# Substitutions in a minibinder against a Burkholderiales response regulator

The target is a response regulator transcription factor from Burkholderiales.

Target sequence: MNHVLPDRSTILVMHHDQLLCAGLVAALRQHAAFEIVECAVDEVRMDDVRIDVVIADYGQAMRLADPAFRTLHRPLATARILALTSTDREVDIRRAIEAGIHGYVLRGCSLSELIEGVRTVASGVRYLCQPVAQRMADSLAGASLTSRETEVLRLVAIGESNKAIARQLQIELGTVKSHVSAIMSKLGASSRTHAVGIATTRGLVQEPASAQPVGAAAPAHRIEAPTQVV

Starting binder sequence: MKELSEEEIEEIIKGIEKGKLSKKEKIKYYEELNEEELGKLAQKALEKIEELKKEGAPQSEINFLIQFLIFLVEQYAKLKNQ

The two are predicted to dock like this:
């Protein structure tokens, strides 16, 4: 019936980076379409105020996606969730989409793109900023690995030898070697270890089950948009 | 083997751009597609998004394509769910 946005959308900024929060609040308040609520990361203290959109970091966005959490925080019960984050791995983005996150914007994207994202999400439409849309499209296109190659890659990533892979998949050792070669070519990898690293970064495999040493899995700070204009 | 032609892909994308793709068409569409076809559609949708941005098209047209891309991601996840 009424598909027009309300006169003003109520926006809560709920992000762990306090300097970013301050800048966002200041910038968003310049737009007449928005009414900005300031709140501690874990609390909303507004009587009878309903939040239309929450701008949150990845961790908070994933908490907010849980209906049980939203039930405990009535102003947020129907809020739409826009993640504003530096988390740009394919697997993490996909997980957020599957959890029902309504918008996904990288911190390197322009302010105008963030504003458009907020407006779009407030209207009931899901949003991905351009780099995230690119990453997701590339993820689907990069899945040109065959089903067999994907199976082989997963076993390589957990450290299985080619002989063990051949046994598990019931194929010839020479065939496994051919699959590994094709995988390395398709990923642009120079070594088996390099291929696992690329696959992990792109979310083609689960993160290694190793003892999770601190720093060993630290993602490169690839922020291609620090030069993005706002 | 069954394959979407480039013309069919363009017509699908054009319909989505204008908001004409119904839910029924989306369901039938993804039930017939394999992973490679989903990837082709995703890449074409992205190319169209970039083209529309350069042309200054209404954001609503761009948003329809983004919604379609999200739908393709969800379909891909279902195929890999085994």
């Amino acid at each position: 019936m009424n598909h027009v946005l309300p006169d003003r959308s109520t926006i809560l900024v709920m992000h762990h980076d306090q300097l970013l929060c301050a800048g966002l609040v200041a910038a968003l308040r310049q737009h007449a379409a928005f009414e900005i609520v300031e709140c501690a990361v874990d609390e909303v203290r507004m009587d009878d105020v309903r939040i239309d959109v929450v701008i949150a970091d990845y961790g908070q966005a994933m908490r907010l996606a849980d209906p049980a959490f939203r039930t405990l925080h009535r102003p947020l019960a129907t809020a739409r969730i826009l993640a504003l984050t530096s988390t740009d791995r394919e697997v993490d983005i996909r997980r957020a989409i599957e959890a029902g996150i309504h918008g996904y914007v990288l911190r390197g994207c322009s302010l105008s793109e963030l504003i458009e994202g907020v407006r779009t999400v407030a209207s009931g439409v899901r949003y991905l900023c351009q780099p995230v849309a690119q990453r997701m499209a590339d993820s689907l296109a990069g899945a040109s690995l065959t089903s067999r190659e994907t199976e082989v890659l997963r076993l390589v990533a957990i450290g299985e030898s080619n002989k063990a892979i051949a046994r598990q998949l019931q194929i010839e050792l020479g065939t496994v070697k051919s699959h590994v070669s094709a995988i390395m070519s398709k990923l642009g990898a120079s070594s088996r270890t390099h291929a696992v690293g690329i696959a992990t970064t792109r979310g083609l495999v689960q993160e290694p089950a190793s003892a999770q040493p601190v720093g060993a899995a630290a993602p490169a700070h690839r922020i291609e948009a620090p030069t993005q204009v706002v | 083997m069954k394959e979407l032609s480039e013309e069919e892909i363009e017509e699908i994308i054009k319909g989505i751009e204008k908001g004409k793709l119904s839910k029924k068409e989306k369901i039938k569409y993804y039930e017939e597609l394999n992973e490679e076809e989903l990837g082709k559609l995703a890449q074409k949708a992205l190319e169209k998004i970039e083209e529309l941005k350069k042309e200054g098209a209404p954001q609503s047209e761009i948003n329809f394509l983004i919604q379609f891309l999200i739908f393709l991601v969800e379909q891909y996840a279902k195929l890999k769910n085994q």

All structures described here, and every gain, loss or lack of change, are computed rather than measured.

## Round 1: L69Y

Binder L69, on helix 4, rests against target A133 and A137. Replacing it with tyrosine is predicted to destabilize the complex, and the starting design remains the parent sequence. The variant has no reliably modelled binding position. The space over the two alanines probably fits a leucine better than a bulky ring with a hydroxyl group.

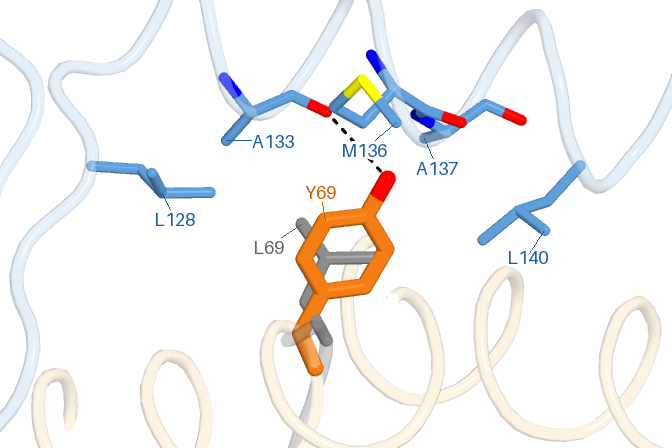
L69Y, with the old side chain in gray, the new one in orange, and target L128, A133, M136, A137 and L140 in blue. In every panel, a dashed line is a polar contact in that particular model; the discussion ignores those that don't recur across predictions.

## Round 2: L46F

On binder helix 3, L46 contacts target Q134 and A137. With phenylalanine here, predicted binding is stronger, and L46F enters the parent sequence. The ring keeps both contacts and also reaches target Q130 and A133, so the gain likely comes from covering more of this target helix.

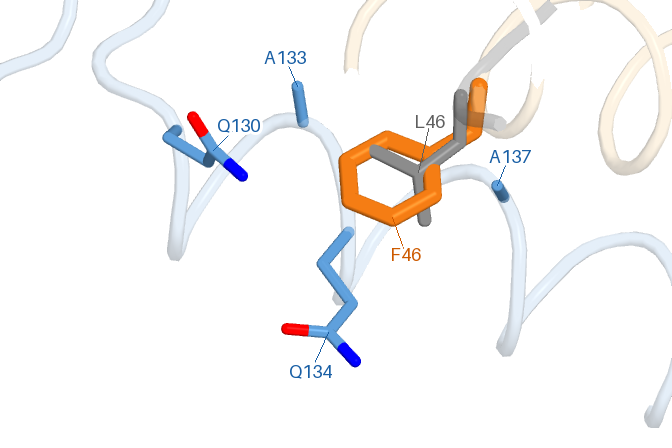
L46F beside target Q130, A133, Q134 and A137.

## Round 3: L38V+A42G+I66E+L69P

In binder helix 3, L38 grazes target L140, and A42 lies against target A137 and L140. In helix 4, I66 contacts target Y127 and L128, while L69 covers target A133 and A137. The combination ranks far worse and is discarded.

The binder shifts on the target. V38 still grazes target L140, G42 only brushes target A137, P69 keeps target A133, and E66 has no consistent partner. Binder K53, Q59 and N63 lose contacts, although others appear, including a salt bridge from binder E35 to target R94. Glycine and proline tend to weaken helices, and glutamate suits a hydrophobic patch poorly, but their effects cannot be separated here.

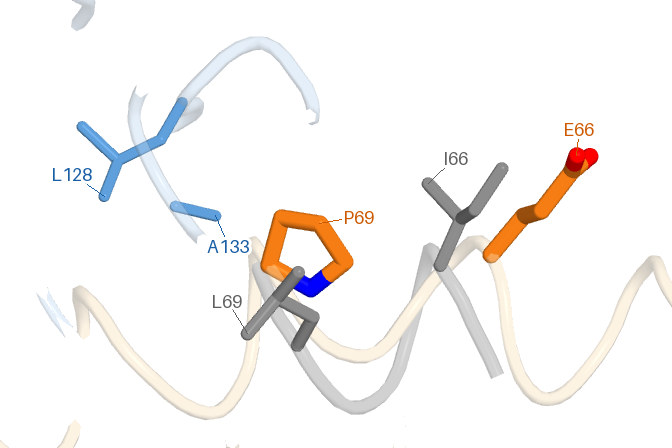
L69P and I66E near target L128 and A133, with the old binder superimposed on the new pose.

## Round 4: I70V

I70, on binder helix 4, sits against target R126 and L128. The valine variant is a poorer predicted binder, so isoleucine stays. Valine touches the same residues but, being one carbon smaller, probably fills the space less well. Elsewhere, binder L69 gains contact with target M136, and binder K80 approaches target R154, a potentially repulsive pairing.

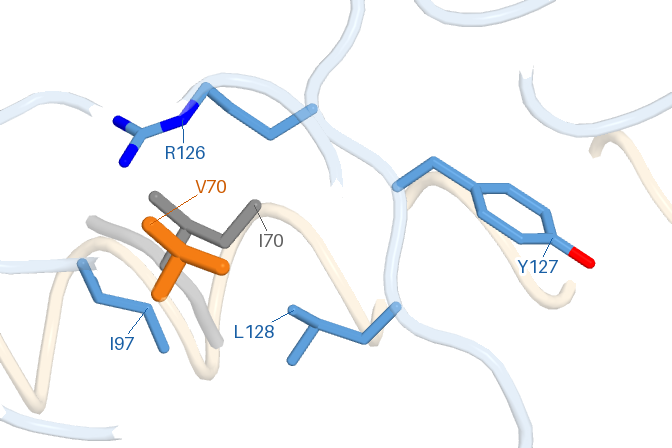
I70V among target I97, R126, Y127 and L128.

## Round 5: L69K+E74S

Both positions lie on binder helix 4, where L69 contacts target A133 and A137 and E74 forms a salt bridge with target R126. Predicted binding is much weaker, and the parent sequence is retained. No dependable arrangement of the complex emerges. Placing a charge against two alanines is a plausible cause, though this round cannot distinguish that from the loss of the salt bridge.

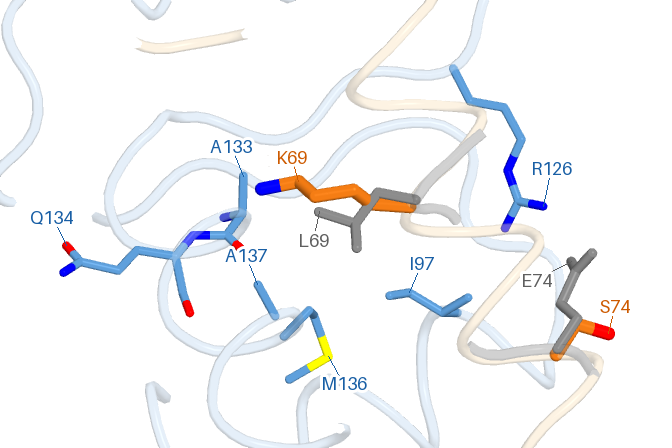
L69K+E74S overlaid on the earlier design's pose, with target residues including R126, A133 and A137.

## Round 6: K53R

K53, on binder helix 3, lies against target Q130 and hydrogen-bonds to it. Arginine ranks better and is carried forward. It makes the same kinds of contact with the same residue, so the contacts alone do not explain the gain. Its broad guanidinium group may offer more favorable hydrogen-bond geometry.

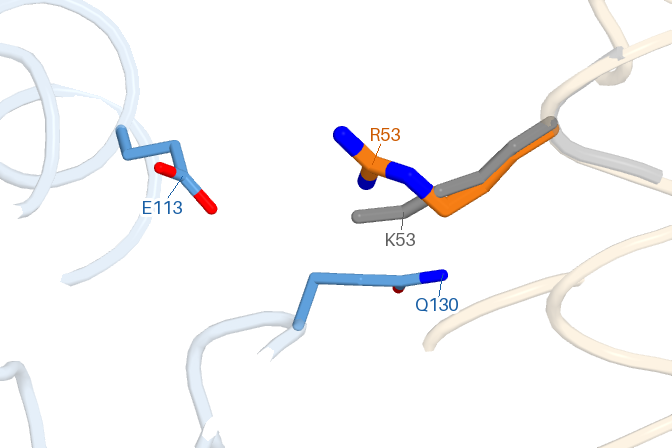
K53R with target E113 and Q130.

## Round 7: R53M

Methionine replaces binder R53, which both touches and hydrogen-bonds to target Q130. The substitution is predicted to destabilize the complex, and the parent sequence keeps arginine. M53 still lies against target Q130 but makes no hydrogen bond, suggesting that this position benefits from a polar tip as well as length.

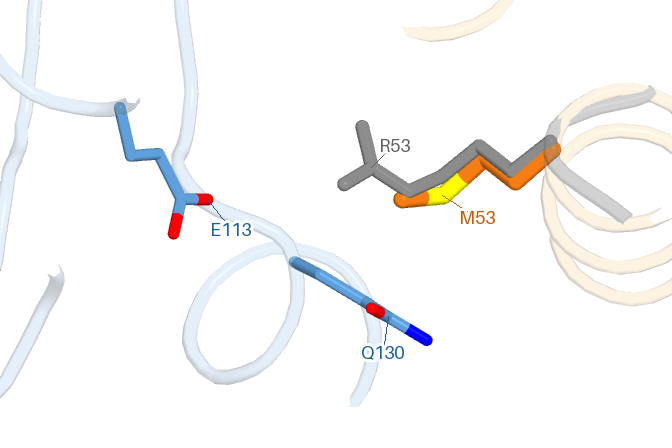
R53M with target E113 and Q130.

## Round 8: G39F+Q43V+I66F+V73F

On binder helix 3, G39 lightly touches target L140 and A141, and Q43 contacts target A141. On helix 4, I66 meets target Y127 and L128, while V73 sits among target R94, I97, M136 and L140. The variant is a far poorer predicted binder and is dropped. Its placement on the target is uncertain. Three new phenylalanines may overcrowd a closely fitting interface, but no single substitution can be blamed.

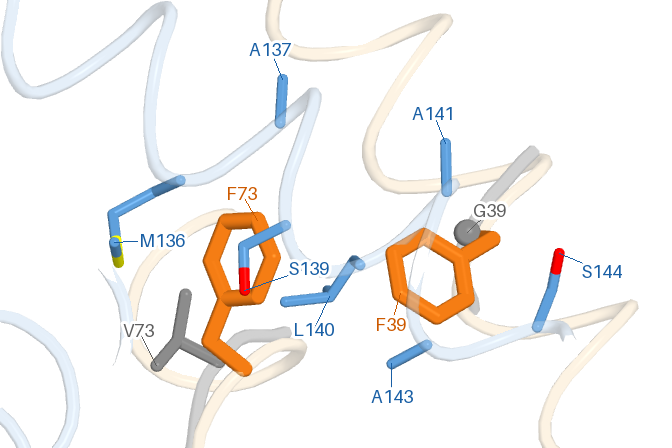
V73F and G39F overlaid on the earlier design's pose, with target residues including M136, L140 and A141.

## Round 9: F46R+Q59F+L69Y+Y76F

Binder F46 spans target Q130, A133, Q134 and A137. Along binder helix 4, Q59 touches target E116, L69 touches target A133 and A137, and Y76 touches target L140 and A143. Together the substitutions rank far worse, and none is kept. The modelled complex is too uncertain to assign contacts. L69Y is already unfavorable alone, and exchanging the ring at binder position 46 for a charge may add to the cost.

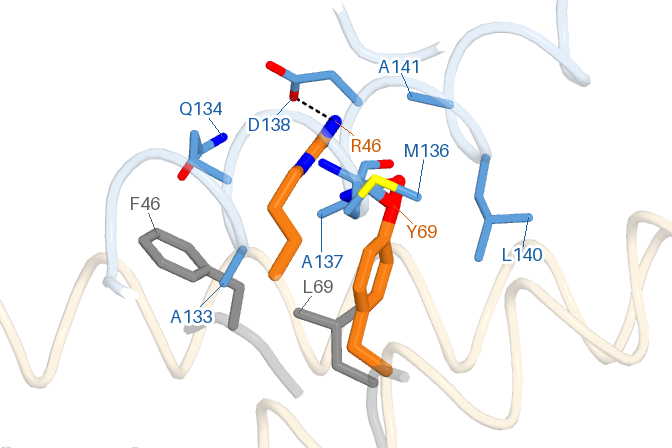
F46R and L69Y near target residues including A133, Q134, M136 and A137.

## Round 10: Q43K+Q67N

In the parent sequence, Q43 on helix 3 contacts target A141, and Q67 on helix 4 contacts target V125. The pair is predicted to stabilize the complex, and both substitutions are adopted.

K43 has no persistent target contact. N67 lies against target R126 and hydrogen-bonds to its backbone, as Q67 does in the starting model. The shorter amide may hold that bond more readily, although neither substitution is tested alone.

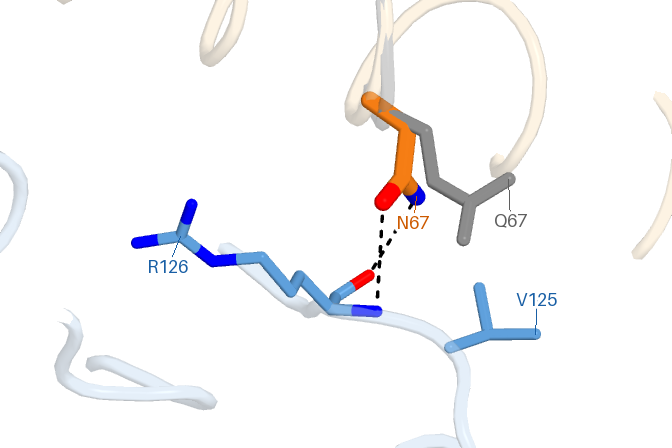
Q67N beside target V125 and R126.

## Round 11: F46V+I66K+N67S+E74K

Binder F46 covers target Q130, A133, Q134 and A137, and binder I66 contacts target Y127 and L128. Binder N67 and E74 hold target R126 through a backbone hydrogen bond and a salt bridge, respectively. Predicted binding is far weaker, leaving the parent sequence unchanged.

V46 reaches only target Q134 and A137. K66 loses target Y127, though it still touches target L128 and hydrogen-bonds to its backbone. S67 merely skims target V125 and R126, and K74 contacts target I97 while bringing a positive charge close to target R126. Reduced packing, the lost bonds and charge repulsion probably share the cost.

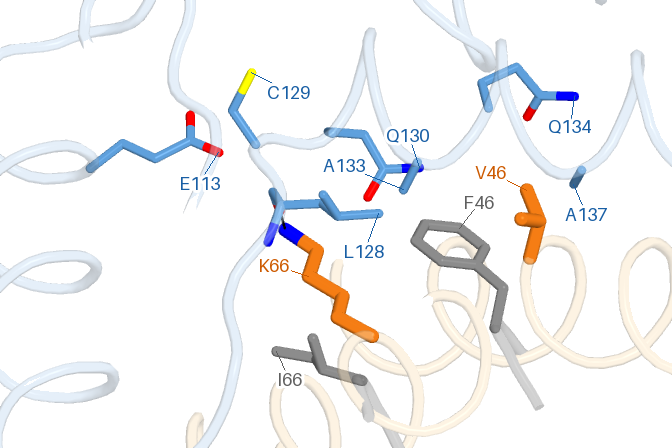
F46V and I66K with target residues including L128, Q130, Q134 and A137.

## Round 12: E74Q

Binder E74, the salt-bridge partner of target R126, becomes a neutral amide of similar size. The variant ranks about the same, and the parent sequence keeps glutamate. Q74 makes only glancing contact with target I97 and R126. The salt bridge therefore seems to contribute little, which makes L69K the likelier source of the loss in round 5.

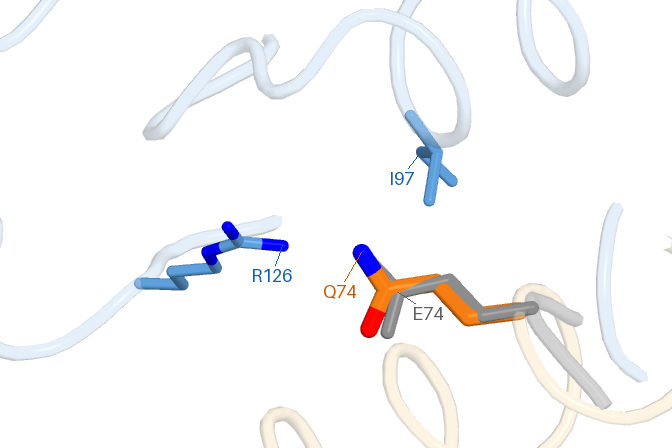
E74Q beside target I97 and R126.

## Round 13: L21F+K23R+N34S+F64N

Binder L21 and N34 lie in loops, K23 in helix 2 and F64 in helix 4, and none consistently touches the target. The variant is a better predicted binder and becomes the parent sequence. The new residues also lack lasting target contacts, so the interface does not explain the result. An effect on the binder's own fold or surface is possible, but cannot be assigned to one substitution.

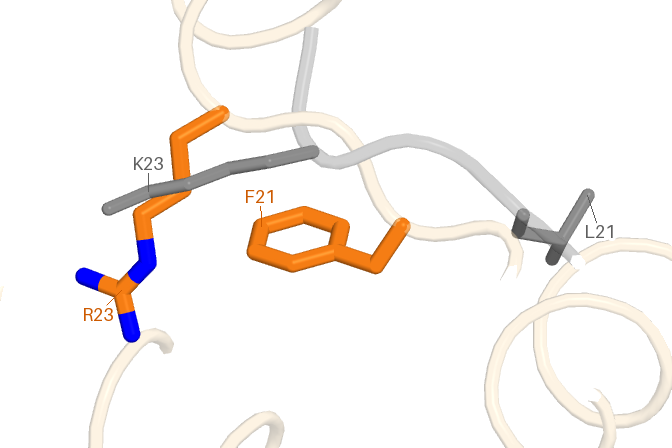
K23R and L21F, with no target residue close enough to be drawn.

## Round 14: E36K+A42K+R53K+E74D

On binder helix 3, E36 touches target S144, A42 touches target L140, and R53 hydrogen-bonds to target Q130. On helix 4, E74 pairs with target R126. The set is predicted to destabilize the complex severely and is not carried forward. The binder cannot be placed with confidence. Lysine may be too large for the space at binder position 42, and R53K reverses an earlier gain, but the individual contributions are unresolved.

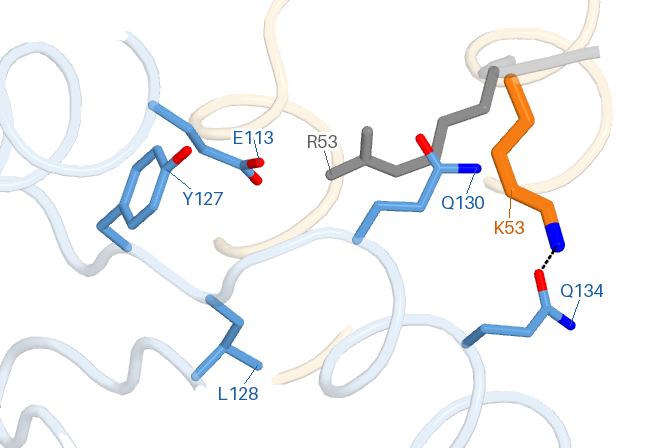
R53K with target E113, Y127, L128, Q130 and Q134.

## Round 15: L69A+E74L

Alanine replaces binder L69, which lies over target A133 and A137, and leucine replaces binder E74, which pairs with target R126. The variant ranks much worse, and the parent sequence stands. No trustworthy binding geometry is obtained. Because glutamine is tolerated at binder position 74, lost packing at position 69 is the more likely cause, though leucine beside the target's arginine may also be unfavorable.

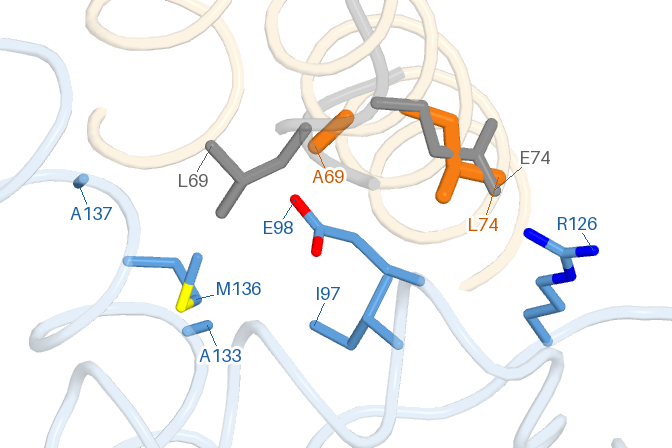
E74L and L69A with target I97, E98, R126, A133, M136 and A137.

## The final design

The best design is the parent sequence from round 13, carrying L21F+K23R+N34S+Q43K+L46F+K53R+F64N+Q67N. It ranks far better than the starting design, and its interface is modelled with confidence.

Final binder sequence: MKELSEEEIEEIIKGIEKGKFSRKEKIKYYEELSEEELGKLAKKAFEKIEELRKEGAPQSEINNLINFLIFLVEQYAKLKNQ

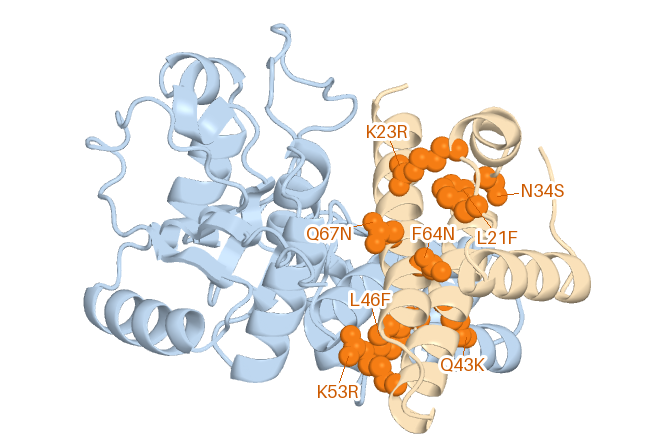
The final complex, with the target in pale blue, the binder in pale orange, and side chains that differ from the start as orange spheres.

## What the predictions favor against this target

The predictions favor a closely fitted row of aliphatic side chains on binder helix 4. I66 and I70 cover the target loop from R126 to L128, L69 lies over target A133 and A137, and V73 meets target I97, M136 and L140. Single substitutions support leucine over tyrosine at position 69 and isoleucine over valine at 70. On binder helix 3, they support an aromatic ring at 46, lying along the target helix, and arginine at 53, hydrogen-bonding to target Q130.

Polar contacts border this core. Binder N63 hydrogen-bonds to target T120, and binder N67 to the backbone of target R126. Binder E74 forms a salt bridge with that arginine, although glutamine serves about as well.

The changes to avoid most clearly are tyrosine at binder position 69, valine at 70 and methionine at 53. Every variant that replaces L69 ranks worse. Combined substitutions also argue, less directly, against charges in the hydrophobic core, new glycine or proline in the contact helices, extra bulk at binder positions 39, 42, 66 and 73, and a positive charge facing target R126.